Shaping a nanobody against an anti-sigma factor antagonist

The target is an anti-sigma factor antagonist from Cyanobacteriota, or possibly one domain of it.

Target sequence: MNLTMNFQVTVNIDNEIAAIYLSGELTSNTFSEFQEVIEQVSDVNIQKLYLHMEKLTYMSSAGLRVIIFAKQKMGSQVDIYIIGASEMITDTLKKTGFHHSVILQDSI

The binder is a 115-residue nanobody, numbered sequentially along its chain.

Starting sequence: QVQLQESGGGLVQPGGSLRLSCAASGSIEGILANGWYRQPPGKQREWVATINLLGITVYADSVKGRFAISRDNAKNTVYLQMNDLKPEDTAVYYCNAYVDDESSWGQGTQVTVSS

Folding the sequences together gives this model.
Amino acid sequence: MNLTMNFQVTVNIDNEIAAIYLSGELTSNTFSEFQEVIEQVSDVNIQKLYLHMEKLTYMSSAGLRVIIFAKQKMGSQVDIYIIGASEMITDTLKKTGFHHSVILQDSI
Amino acid sequence: QVQLQESGGGLVQPGGSLRLSCAASGSIEGILANGWYRQPPGKQREWVATINLLGITVYADSVKGRFAISRDNAKNTVYLQMNDLKPEDTAVYYCNAYVDDESSWGQGTQVTVSS
């Protein structure tokens, strides 16, 4: 039982577009739920992956590793969008150069 | 707890080349990205280049085409190959590792390009 938080991940896949919605805190205690969804999505032929972070209040390096895993698994054929990420999260992506591997947007 | 040690700095003529090395030790398995930064005399530290866990390299516009960052996983060492050096490249060069939501820094190595 995870006693530390209200982290939630949901996914919708339609017509080669996957949208993943993240809320709460994405940490070393919660990242595996996000990773399971990424694995599920990677078994489907998609062209675009949207990671909605408008309700994500925190992301640790464990969460970033899942995004890296997604990029590695899906390759250059899939565009990965990060929607509505906080300044803290976007700063982390920029520090690590991963902002060149994804598309940062405030909204769709 | 990652320790970083730079080497390879020195005095070089304009148009010359140097290769900087950054050896990493400690808890290195968690490193997501490595980078080089520099601090010119009397100026703020500025970003130079990054290589991340995916092997993607990114460069500042001022060094693009002249500098190359690379990594040797067997030696846990990151390199900065600096070619066609210019007086404005004179700076203390710092290597950096981003791990566990923190940056680790080396102590720096001086590069001087004499005109």

The site is mostly helical, with nonpolar target residues such as L64, I68 and F98 among polar ones such as R65, Q72 and H100. The nanobody meets it with three loops, CDR1, CDR2 and CDR3. Every structure here, and every gain, loss or lack of change, is a computational estimate rather than a measurement. All edits are to the binder, and each step is compared with the best design so far.

Do A33H, V58F and Y98F weaken the interaction with the target?

Prediction: Yes, greatly. Beforehand, A33 in CDR1 touches target T96, V58 in CDR2 touches H100, and Y98 in CDR3 lies against T92 and T96. The variant has no reliable pose. Two new rings may crowd the interface, or the tyrosine hydroxyl may be missed.

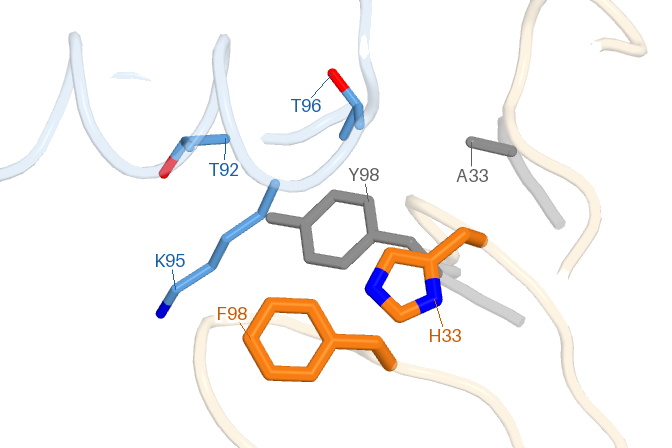
Y98F and A33H near target T92, K95 and T96, with old side chains gray, new ones orange and target residues blue. The close-ups each come from a single predicted structure, whose polar contacts are dashed; a bond that most other predictions lack is treated as absent in the text.

Would L32H, N52S and V58Q help or hurt?

Prediction: They hurt badly. L32 in CDR1 rests against target S61, L64 and R65, while N52 in CDR2 meets F98 and V58 meets H100. The edited binder cannot be placed with confidence. Swapping two nonpolar side chains for polar ones plausibly costs hydrophobic contact.

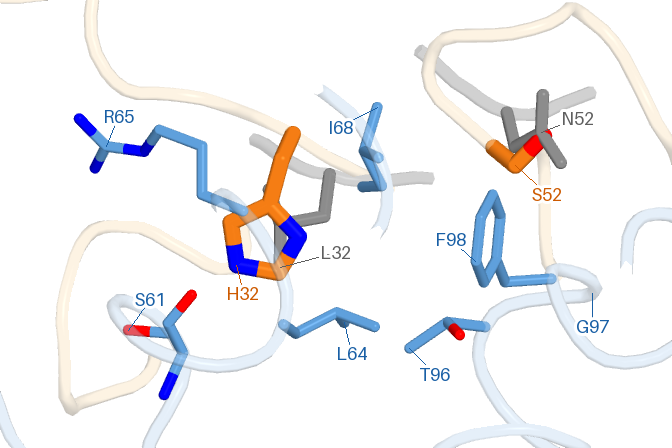
L32H and N52S near target S61, L64, R65 and F98.

Suppose you could order the variant with A33I and I56L. Would it bind better or worse?

Prediction: Worse; binding drops. A33 touches target T96, and I56 in CDR2 only grazes S101. One edit adds bulk and the other moves a branch, but the resulting pose is too uncertain to explain the loss.

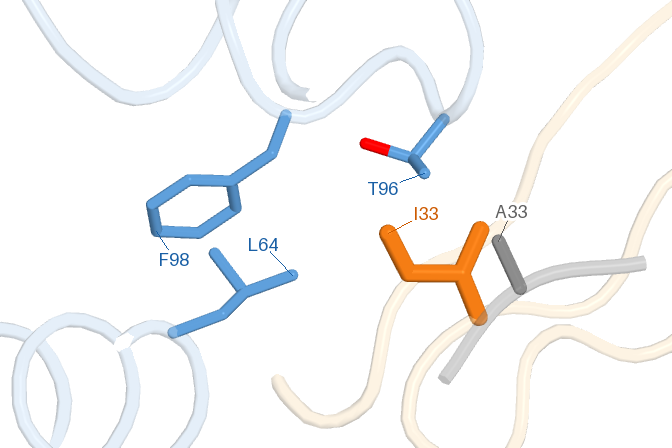
A33I near target L64, T96 and F98.

Do L54N and I56L loosen the binder's hold?

Prediction: Yes, the hold is much reduced. L54 in CDR2 spans target I68, K71, Q72 and F98, whereas I56 hardly reaches the target. No dependable pose emerges. Polar asparagine may be a poor substitute for such broad packing in this arrangement.

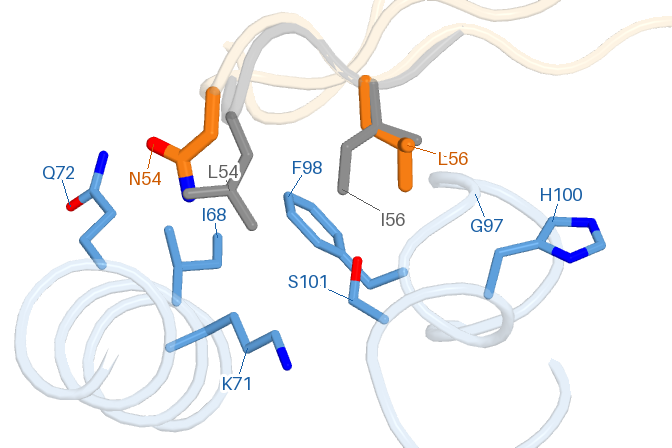
L54N and I56L, laid onto the earlier design's pose, near target I68, K71, Q72 and F98.

Does binding rise after A33I and S103L?

Prediction: Yes, it rises sharply, and both edits are carried forward. Position 33 leaves target T96 for I68 and F98, a good hydrophobic match for isoleucine. In CDR3, S103 has no steady contact, but L103 lies against target K95, whose long hydrocarbon stem can suit leucine.

The pose also shifts. The binder's framework residue W47 reaches target H100, N52 moves from F98 to I68, and I56 reaches Q72, while L54 loses F98 and Y98 loses T92. Since A33I fares poorly alongside I56L, its value may depend on its partners.

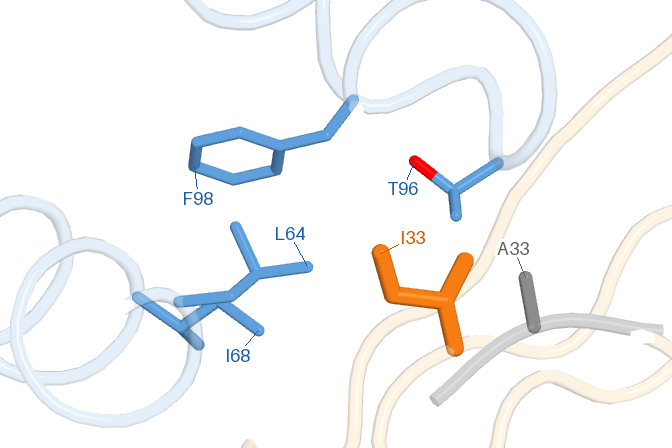
A33I beside target L64, I68, T96 and F98.

Do L53F and L54N make the binder stick better?

Prediction: Yes, binding improves, and this becomes the best design so far. In CDR2, L53 touches target I68, and the larger F53 covers R65 as well. L54 rests on I68 and Q72; N54 keeps touching Q72 and hydrogen bonds to both it and the I68 backbone. L54N is also part of an earlier loss, so perhaps the shifted pose or the new neighbour lets its amide find partners.

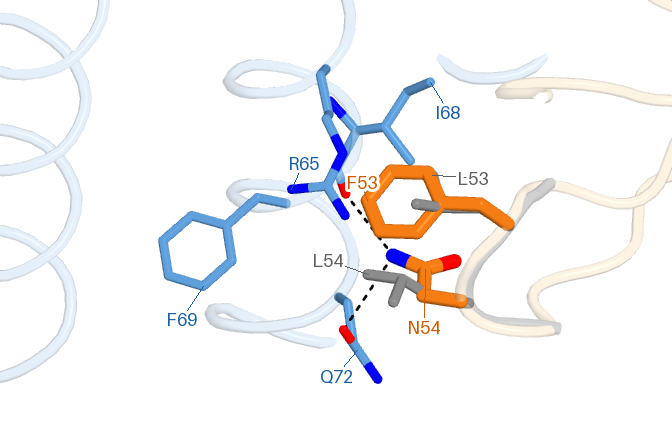
L54N and L53F beside target R65, I68 and Q72.

Do N54L, D100R and L103Q weaken the interaction?

Prediction: Yes, substantially. L54 touches target I68 and Q72 but cannot make asparagine's two hydrogen bonds. Position 100 in CDR3 only brushes S61, whichever charge it carries. Q103 keeps the K95 contact and bonds to its backbone, as does binder Y37, and I33 gains T96. These additions apparently fail to make up for the losses.

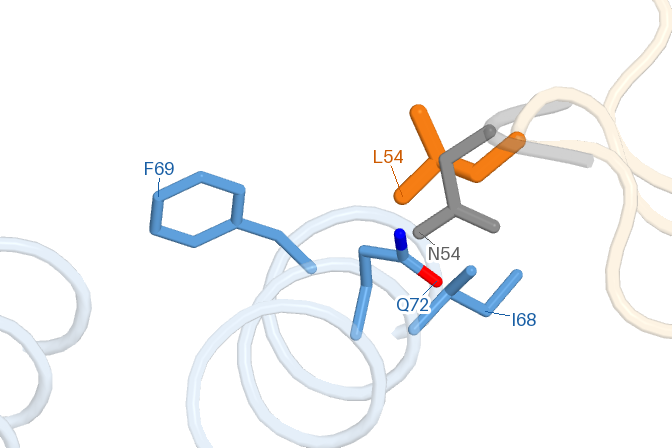
N54L beside target I68, F69 and Q72.

Would L32Y and L103P help or hurt?

Prediction: They hurt a great deal, leaving no trustworthy pose. Tyrosine may be too large for the place L32 fills against target S61, L64 and R65. Proline constrains the backbone and lacks the reach L103 has toward K95.

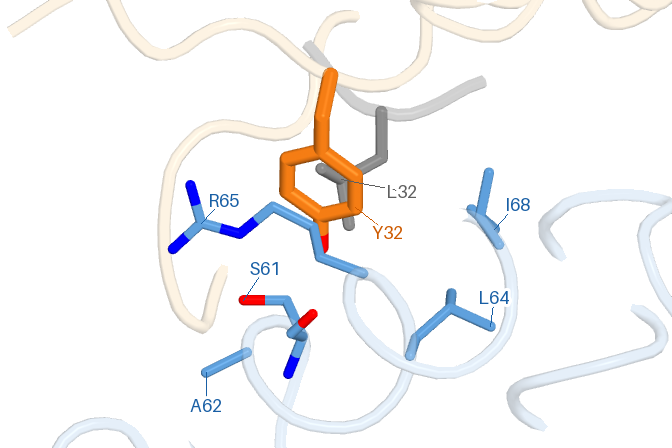
L32Y near target S61, L64 and R65.

Would a variant with V58S and L103S bind better or worse?

Prediction: Much worse. V58 touches target H100 and L103 touches K95, and with small, polar serines in both places the binder has no convincing pose. Lost nonpolar surface is a likely cause.

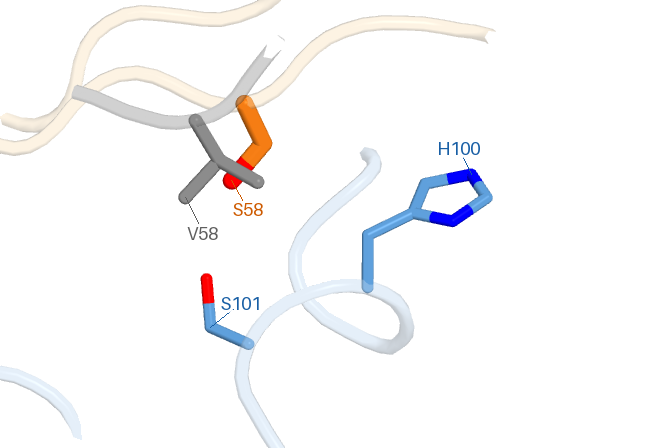
V58S near target H100 and S101.

Do L32K and I56L reduce the hold on the target?

Prediction: Yes, severely, and the pose is unresolved. I56 now lies against target K71 and Q72, and leucine is a conservative replacement. L32K is the likelier culprit, since it puts a positive charge where leucine meets nonpolar L64 and positive R65.

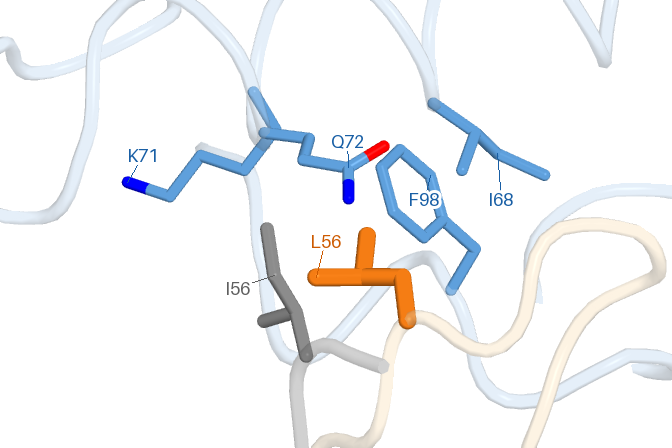
I56L near target I68, K71 and Q72.

Does binding rise after T50S and L103G?

Prediction: No, it falls steeply, and the model cannot settle on a placement. T50 in CDR2 only skims target T96 and G97, so its methyl group seems a small loss. Glycine, however, removes the whole side chain that meets K95 and may loosen CDR3.

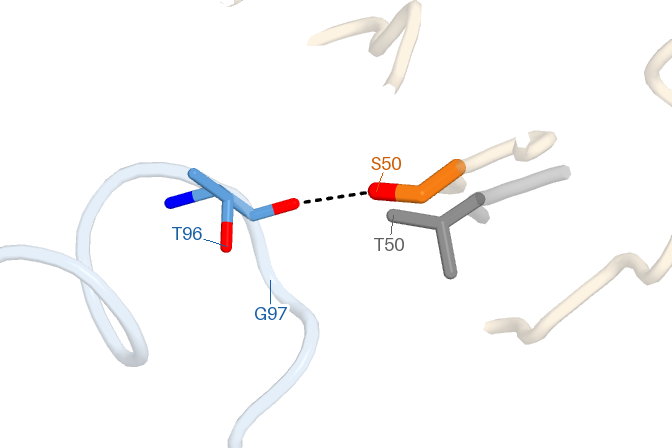
T50S near target T96 and G97.

Do V58A and D100Y make the binder stick better?

Prediction: No, binding worsens. Shortening V58 gives up target H100 for a faint touch on S101. The binder's Y100, despite its size, grazes S61 just as D100 does. The lost H100 contact is the more visible explanation.

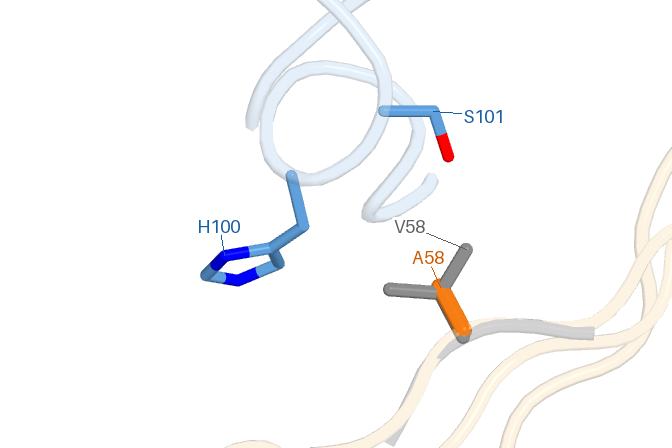
V58A beside target H100 and S101.

Do I33V, I56M and L103I weaken the interaction?

Prediction: Yes, by a wide margin, conservative as they look. The shorter V33 touches target T96 in place of I68 and F98, and neighbouring L32 loses L64. M56 still meets K71 and Q72, and I103 still meets K95. This suggests that CDR1 no longer fills the hydrophobic patch, though the other edits may contribute.

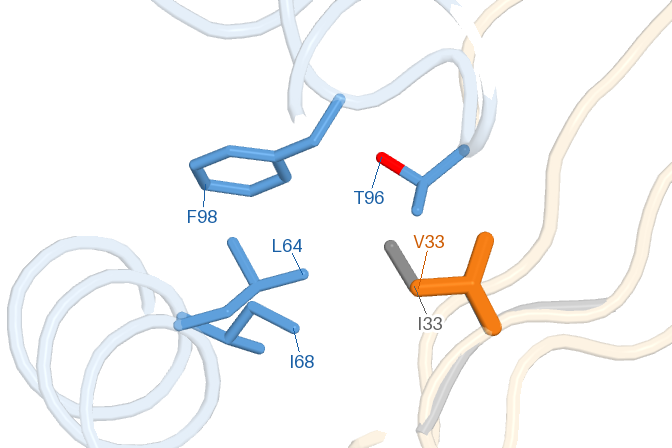
I33V beside target L64, I68, T96 and F98.

Would D100S and L103A help or hurt?

Prediction: They hurt heavily, and the pose becomes unreliable. D100 has only a marginal contact with target S61 to lose, although its charge could matter. Alanine is probably too short to cover K95 as L103 does.

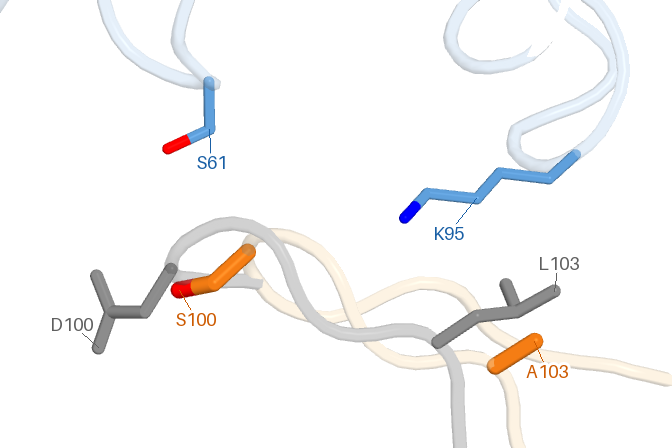
L103A and D100S near target S61 and K95.

Would a variant with F53Y, I56L and V58K bind better or worse?

Prediction: Better, and all three edits are kept. Y53 retains the ring's contacts with target R65 and I68 and adds a hydrogen bond to the R65 backbone. L56 keeps K71 but lets go of Q72, and K58 touches H100 as valine does. The new bond is a plausible source of the gain. I56L, present in earlier losses, is evidently tolerable here.

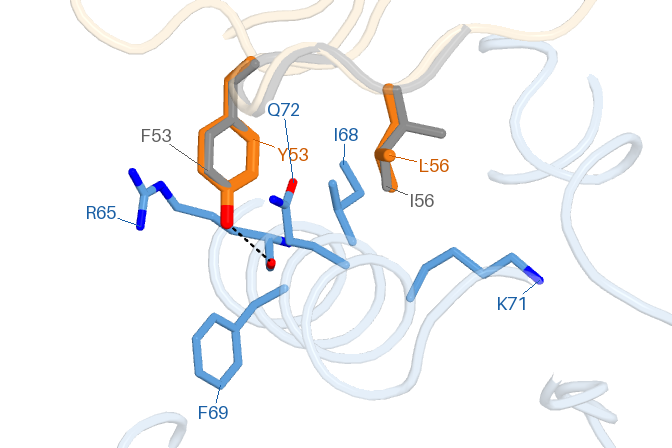
F53Y and I56L beside target R65, I68, K71 and Q72.

Do Y53F and K58S loosen the hold?

Prediction: Yes, the hold is reduced, and neither edit is kept. F53 still covers target R65 and I68 but lacks the hydroxyl for the backbone bond. S58 trades the H100 contact for a hydrogen bond to S101. Either loss could be responsible. A pose survives with S58, which hints that L103S is the more damaging half of the earlier serine pair.

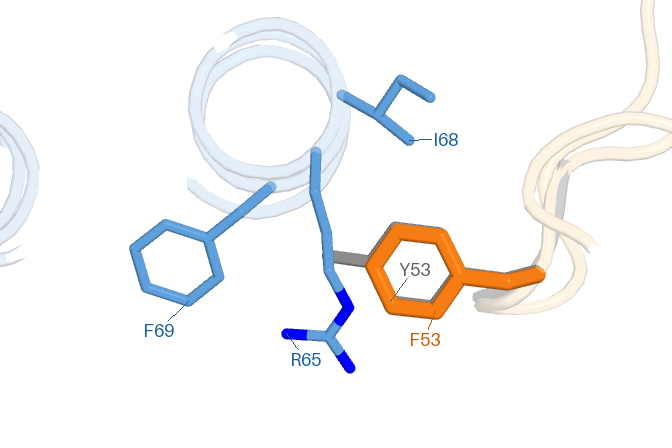
Y53F beside target R65, I68 and F69.

The best design overall carries A33I, L53Y, L54N, I56L, V58K and S103L. It is predicted to bind far better than the start, with a confidently modelled interface.

Final sequence: QVQLQESGGGLVQPGGSLRLSCAASGSIEGILINGWYRQPPGKQREWVATINYNGLTKYADSVKGRFAISRDNAKNTVYLQMNDLKPEDTAVYYCNAYVDDELSWGQGTQVTVSS

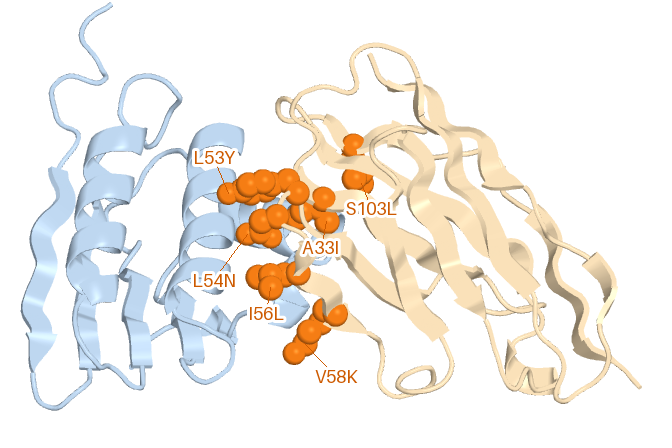
The final complex, with the target pale blue, the binder pale orange and side chains that differ from the start as orange spheres.

What does this target want from a binder? Because every step combines edits, the preferences are inferences. The predictions favor a hydrophobic centre, with binder L32 against target S61, L64 and R65, and I33 reaching I68 and F98. In CDR2 they favor tyrosine at 53 to cover R65 and I68 and bond to the R65 backbone, and, in the shifted pose, asparagine at 54 to bond to Q72 and the I68 backbone. Position 56 accepts isoleucine or leucine against K71, while 58 does best with a side chain that reaches H100, such as valine or lysine.

In CDR3 they favor leucine at 103 against target K95. The binder's unchanged residues complete the interface: Y98 on L64, T92 and T96, D101 at S60 and S61, N52 on I68, and W47 on H100.

The predictions argue against ringed or charged replacements for binder L32, shortening position 33 or 58, and replacing L103, even with isoleucine. Edits at the binder's peripheral position 100 bring no sign of benefit, and a new hydrogen bond is best sought where it leaves the surrounding packing intact.